Target, an SCP2 domain-containing protein from Actinomycetes: MTSPIFFSPSWAEAVGKALEAGPDEATLAGKLPEYWDFCNLIRYTYRSSWALGVRDLPAELGGGERYLVVAWGDGHVTDCRIVDGSETADATYVLAADFRDWKALHEGYDALRTVMYRKLLLERGDLLEFFKAIYFFVESLALIAKVPTSFPANAEALAPT

Starting design, a 66-residue minibinder: MSKIEKLEKYTKFLFKIYEELADKVDRGEADEEDIKLYEKVFRIILDLNGIVMEEEIKELIRRARQ

Co-folded model of the target and the binder:
């Protein structure tokens, strides 16, 4: 198995590395430098954390719901791990999407439209403050979507390692 | 009222419009004109928040260099 299982601890590790690395050269070429300058201004002053939830996990992936916690400090990822819902109390923002919407995002559905159409919905946290940093969040979500990820048909038989 | 305070006030009002349209979209009741308005309102919210965030970051950086 070369790709981590969706929402497993090894997947969270890969996500943390992708977020720390930031956009690759192909992605950077897709926007004007001023756009990335603005995202970087946000990133390097960002001190909030996200709990990004998945609902309706297939039984093959453990069922129910689960959260990815991402914390930022001085432009660096300081925490990136899988937790259950009881451990999201300290997150600045809690957002959640159905499994099908996470899979669509991974398959190329646009990250900004995921937020626009409330596919990934802010369930806890100050909406106005969240949206001030929205381009940084959307680019982070796009990075997460590009992490090579395994969706095995029988995830329970493959139990996380 | 400062420029930033005005922008935040306008943004709060626009979020109310956005949420009403989003609910209509979620119920399958939005027509083509509703969708166009929805996407325009969302884009305006992003633009206003971008201005506010840029000014807040510039002030944060200025104070850190004192």
């Amino acid at each position: 198995m070369t790709s981590p299982i969706f929402f497993s601890p090894s997947w969270a590790e890969a996500v943390g590395k992708a977020l720390e690395a930031g956009p690759d050269e192909a992605t950077l070429a897709g926007k004007l430098p001023e756009y990335w300058d603005f995202c970087n201004l946000i990133r390097y002053t960002y001190r909030s954390s996200w709990a990004l939830g998945v609902r309706d996990l297939p039984a093959e992936l453990g069922g129910g719901e689960r959260y990815l916690v991402v914390a930022w400090g001085d432009g660096h990822v300081t925490d990136c791990r899988i937790v259950d819902g009881s451990e999201t109390a300290d997150a600045t923002y809690v957002l959640a999407a159905d499994f099908r919407d996470w899979k669509a995002l991974h398959e190329g559905y646009d990250a900004l439209r995921t937020v626009m159409y409330r596919k990934l919905l802010l369930e806890r946290g100050d909406l106005l403050e969240f949206f001030k940093a929205i381009y940084f969040f959307v680019e982070s979500l796009a990075l997460i979507a590009k992490v090579p990820t395994s969706f095995p048909a029988n995830a329970e038989a493959l139990a996380p390692t | 009222m400062s420029k930033i305070e005005k922008l935040e006030k306008y943004t709060k009002f626009l979020f109310k419009i956005y949420e009403e349209l989003a609910d209509k979209v979620d119920r399958g009741e939005a027509d083509e004109e509703d969708i166009k308005l929805y996407e325009k309102v969302f884009r305006i919210i992003l633009d206003l928040n971008g201005i506010v965030m840029e000014e807040e970051i510039k002030e944060l950086i200025r104070r850190a260099r004192q």

The site was largely helical. Target L112, M116, L127, L128, F131, I134 and Y135 formed a hydrophobic surface bordered by R113, Y117, R118, E129 and K132, with another nonpolar patch at F38, L41 and I42. The binder engaged it with two helices. All structures and binding changes described here were computed by modelling each variant, and none was measured.

## Mutant 1

Y to F at position 38, in the binder's second helix, was predicted to be advantageous. The ring still lay against target M116 and Y117 but gave up a hydrogen bond to the M116 backbone, suggesting that a purely nonpolar ring suited this spot. The mutant became the current lead.

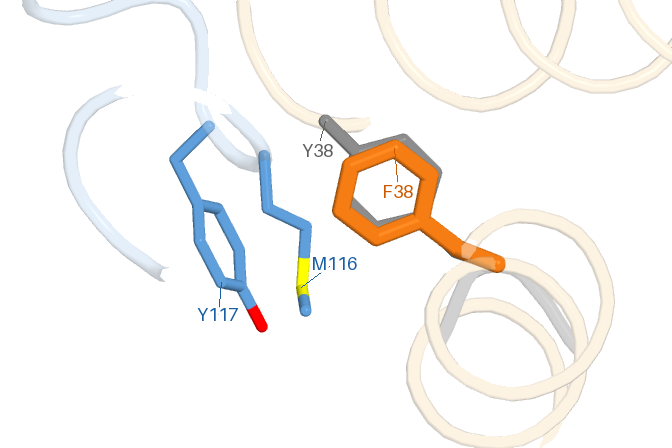
Y to F at binder position 38 beside target M116 and Y117, with the old side chain gray, the new one orange and target residues blue. In every panel, a dashed line is a polar contact in that particular model; the text counts only contacts that most of the models share.

## Mutant 2

D to W at position 23, in the first helix, was predicted to be damaging and was discarded. The aspartate had formed a salt bridge with target R118, whereas tryptophan found no stable partner. Losing the charge pair probably explained the decline.

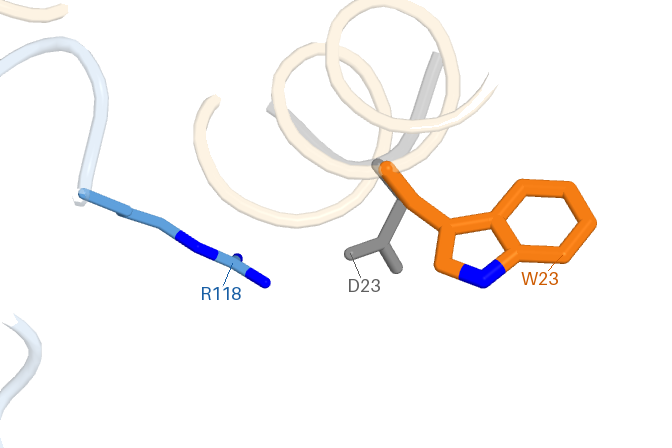
D to W at binder position 23, with target R118.

## Mutant 3

Y to W at position 18 was tolerated in the prediction, leaving the current lead in place. Tryptophan preserved the hydrogen bond to the target M116 backbone and added packing against M116 and R118, without evident benefit.

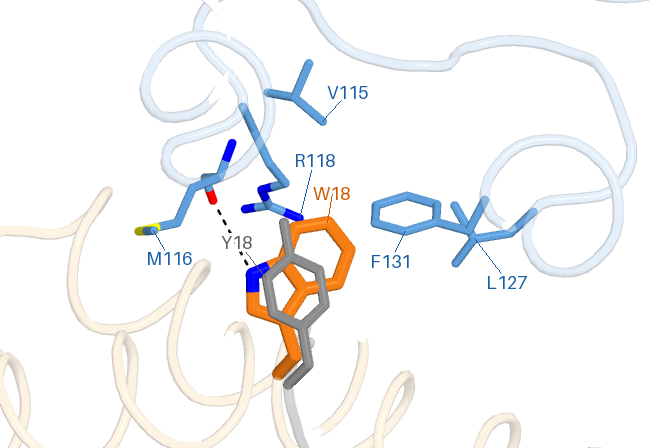
Y to W at binder position 18, with target V115, M116, R118, L127 and F131.

## Mutant 4

F to L at position 15 was predicted to be advantageous and was carried forward. Leucine touched target L127, L128 and F131, as phenylalanine had. The smaller side chain may have let the helices settle closer, since binder Y18, E19 and E39 gained contacts with target F131, L127 and Y117, respectively.

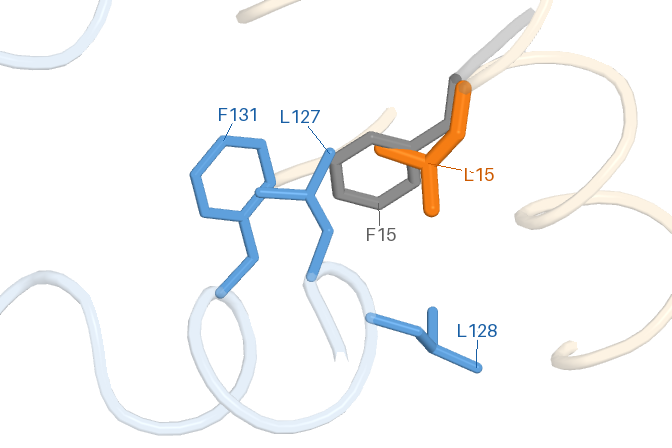
F to L at binder position 15, with target L127, L128 and F131.

## Mutant 5

N to Q at position 49 and M to F at position 53 together gave a predicted advantage and became the current lead. The longer glutamine kept target F131 and K132 while reaching L128 and hydrogen bonding to its backbone. Phenylalanine added target L41 to methionine's partners, F38, I42 and K132. Some first-helix contacts with target L127 and F131 lapsed. Either substitution could have supplied the gain.

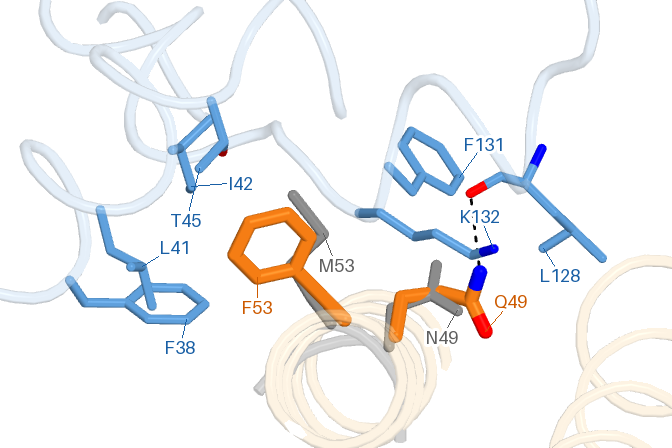
N to Q at binder position 49 and M to F at 53, with target F38, L41, I42, T45, L128, F131 and K132.

## Mutant 6

E to L at position 39 was predicted to be severely damaging and was dropped. Glutamate had formed a salt bridge with target R113 and a hydrogen bond with Y117, besides resting against M116 and Y117. Leucine retained only the M116 contact, implying that the polar interactions were an important anchor.

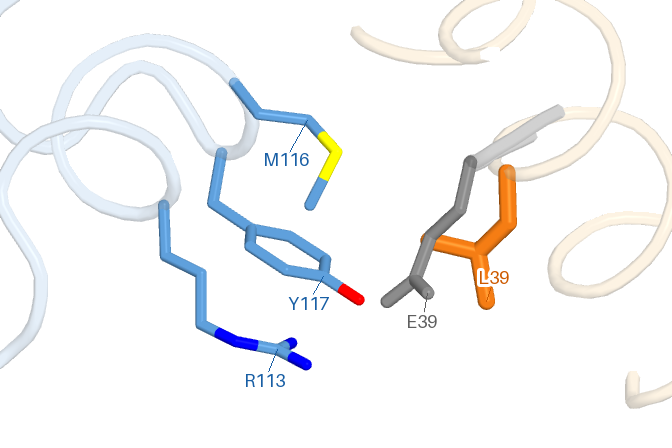
E to L at binder position 39, with target R113, M116 and Y117.

## Mutant 7

T to A at position 11, K to E at 36, L to I at 48 and L to A at 60 were jointly predicted to be advantageous, and all entered the current lead. Position 11 lay against target L128 before and after, and the others had no persistent target partner. The contacts did not explain the gain.

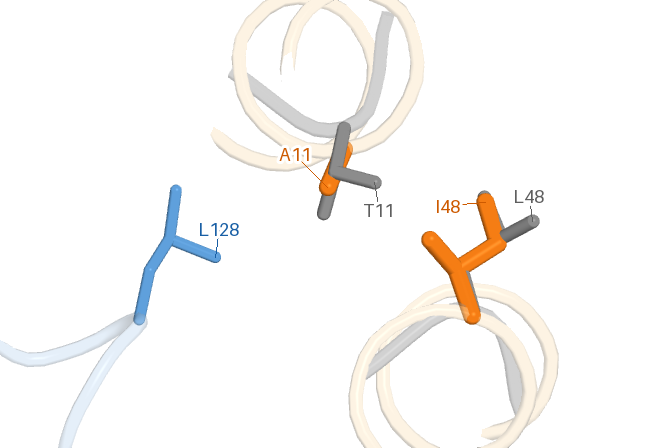
T to A at binder position 11 and L to I at 48, with target L128.

## Mutant 8

Combining Y to M at position 18 with L to F at 46 was damaging in the model, so neither was kept. Methionine lost the hydrogen bond to the target M116 backbone and only grazed L127. Phenylalanine spread beyond target F131 and I134 to L112, M116 and Y135, but binder F42 lost touch with L112. The missing bond or crowding could have been responsible.

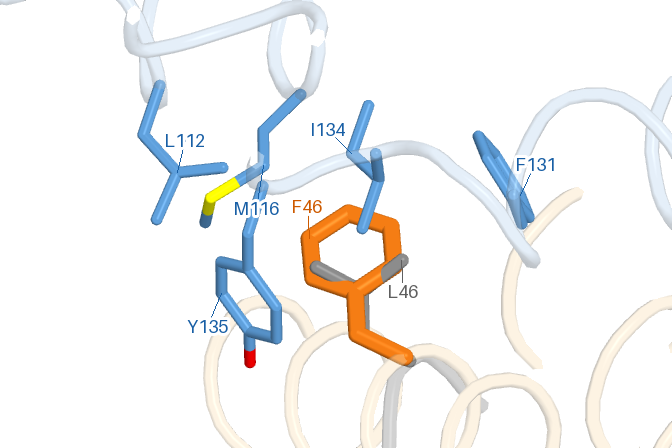
L to F at binder position 46, with target L112, M116, F131, I134 and Y135.

## Mutant 9

L to V at position 46 with V to D at 52 was predicted to be damaging and was set aside. The new valine kept target F131 and I134 and added Y135. Aspartate, despite its complementary charge, scarcely reached target K132, against which V52 had rested. Binder F53 also lost target F38 and L41, so disturbed hydrophobic packing was a plausible cause.

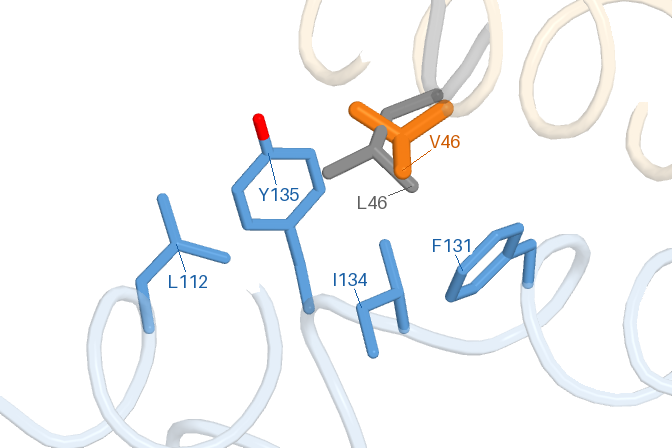
L to V at binder position 46, with target L112, F131, I134 and Y135.

## Mutant 10

I to T at position 57 was predicted to be tolerated but was not adopted. Threonine kept target L41 and lost T45, a contact that apparently mattered little.

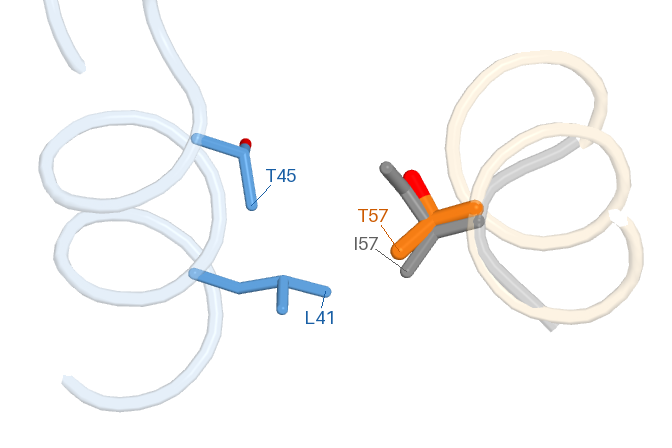
I to T at binder position 57, with target L41 and T45.

## Mutant 11

For Q to W at position 49, the prediction was heavy damage, and glutamine stayed. Tryptophan still met target L128, F131 and K132 but lost the bond to the L128 backbone. Binder A11 and I45 also lost contact with target L128 and F131, respectively, suggesting that the bulky ring disrupted nearby packing.

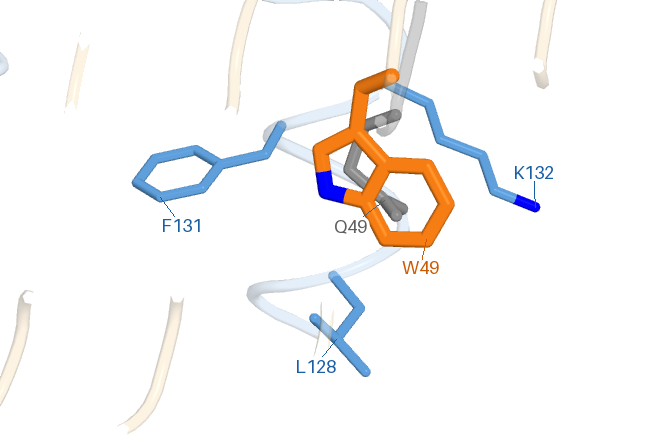
Q to W at binder position 49, with target L128, F131 and K132.

## Mutant 12

E to D at position 56 was predicted to be tolerated, and the current lead stood. The shorter acid maintained the salt bridge with target K132.

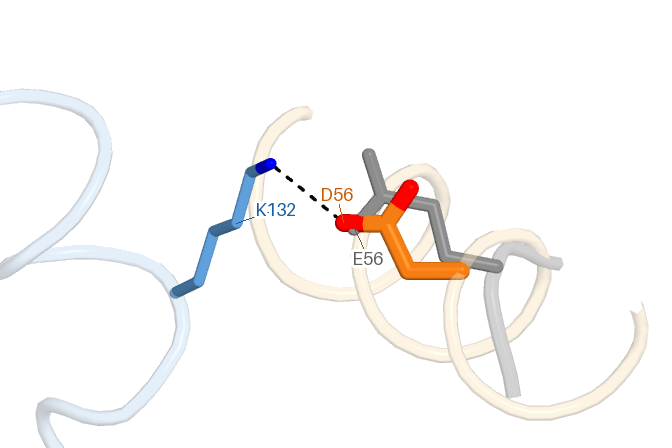
E to D at binder position 56, with target K132.

## Mutant 13

V to Y at position 25 plus Q to E at 49 was predicted to be neutral and was not retained. Tyrosine took over valine's contact with target Y117. Glutamate packed like glutamine but lacked the hydrogen bond to the target L128 backbone. Unless tyrosine compensated, that bond was dispensable, making bulk the likelier problem in mutant 11.

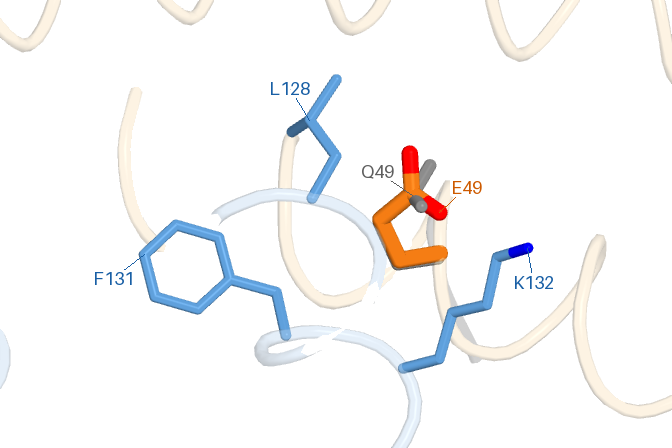
Q to E at binder position 49, with target L128, F131 and K132.

## Mutant 14

L to I at position 15, A to D at 22, F to L at 38 and F to V at 53 were collectively predicted to be damaging and were discarded. Isoleucine exchanged target L127 for F131, aspartate gained a salt bridge with R118, and leucine kept M116 and Y117. Valine lost target L41. Thinner hydrophobic packing may have outweighed the new charge pair, although no substitution was isolated.

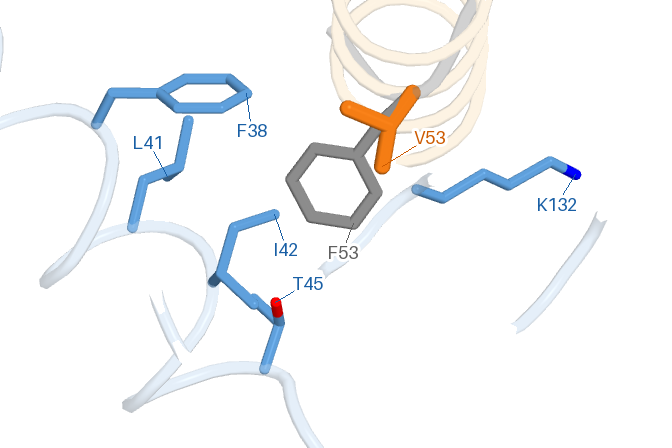
F to V at binder position 53, with target F38, L41, I42, T45 and K132.

## Mutant 15

A to L at position 30, F to L at 38, Q to N at 49 and F to E at 53 formed a mutant predicted to be highly damaging, which was rejected. Loop position 30 remained without a steady partner. L38 lost target M116, and N49 kept the backbone bond to target L128 but no longer packed against it. E53 touched only target K132, abandoning F38, L41 and I42. A charge facing that nonpolar patch was a plausible but unproven cause.

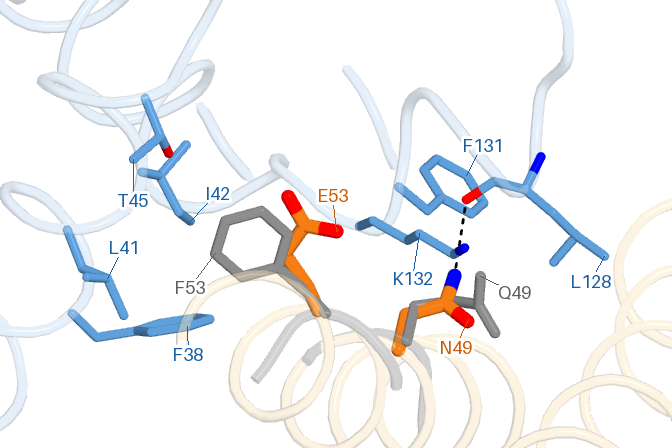
Q to N at binder position 49 and F to E at 53, with target F38, L41, I42, T45, L128, F131 and K132.

## Mutant 16

The model found I to R at position 57 tolerated, and isoleucine remained. Like threonine, arginine kept target L41 and lost T45, consistent with a permissive position.

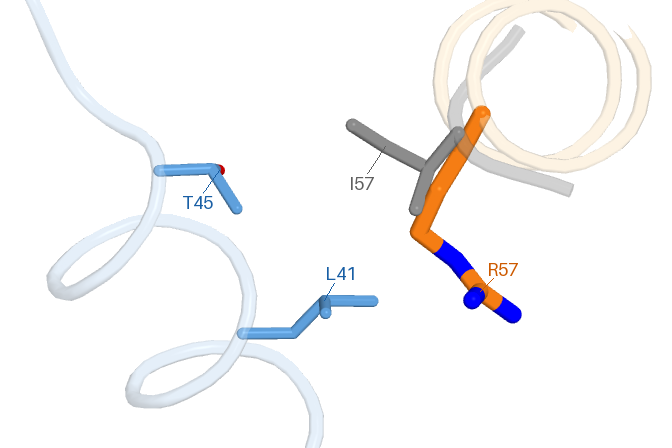
I to R at binder position 57, with target L41 and T45.

## Mutant 17

E to Q at position 56 was predicted to be tolerated and was not carried forward. A hydrogen bond to target K132 replaced the salt bridge, suggesting that a neutral polar partner sufficed.

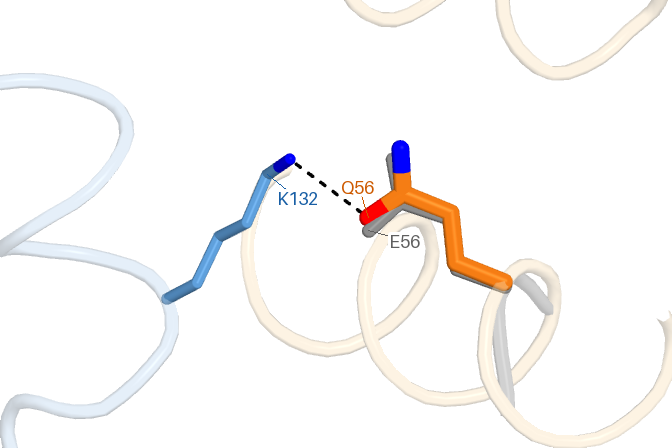
E to Q at binder position 56, with target K132.

## The final design and the target's preferences

Mutant 7 was the best design overall, combining its substitutions with those of mutants 1, 4 and 5. It was predicted to bind far better than the starting design, with a confidently modelled interface.

Final sequence: MSKIEKLEKYAKFLLKIYEELADKVDRGEADEEDIELFEKVFRIILDIQGIVFEEEIKEAIRRARQ

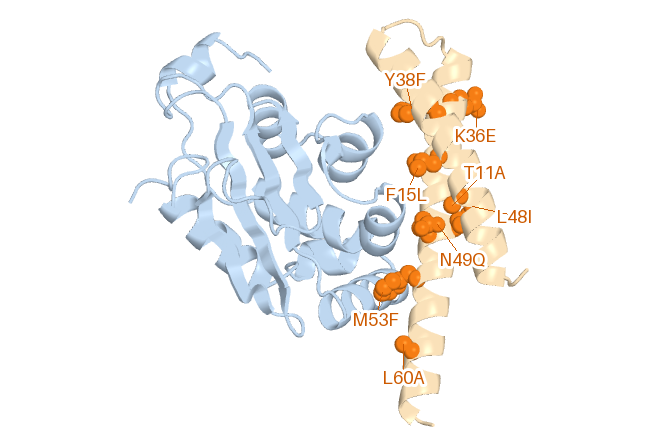
The final complex, with the target pale blue, the binder pale orange and side chains that differ from the start as orange spheres.

The predictions favored a hydrophobic center bordered by acidic anchors. Binder E39 was best left paired with target R113 and Y117, and D23 with target R118. Leucine was preferred to phenylalanine at binder position 15, against target L127 and L128, and phenylalanine to tyrosine at 38, against M116 and Y117. Position 18 accepted either tyrosine or tryptophan bonding to the target M116 backbone.

Evidence from combined substitutions, which was less direct, favored leucine at binder position 46 against target F131 and I134, a mid-sized polar residue such as glutamine at 49, and phenylalanine at 53 over target F38, L41 and I42. Position 56 accepted an acid or an amide beside target K132, and 57 accepted varied side chains.

The predictions argued against hydrophobic replacements for the acids at 23 and 39, against tryptophan at 49 and, more tentatively, against small or charged residues at 53.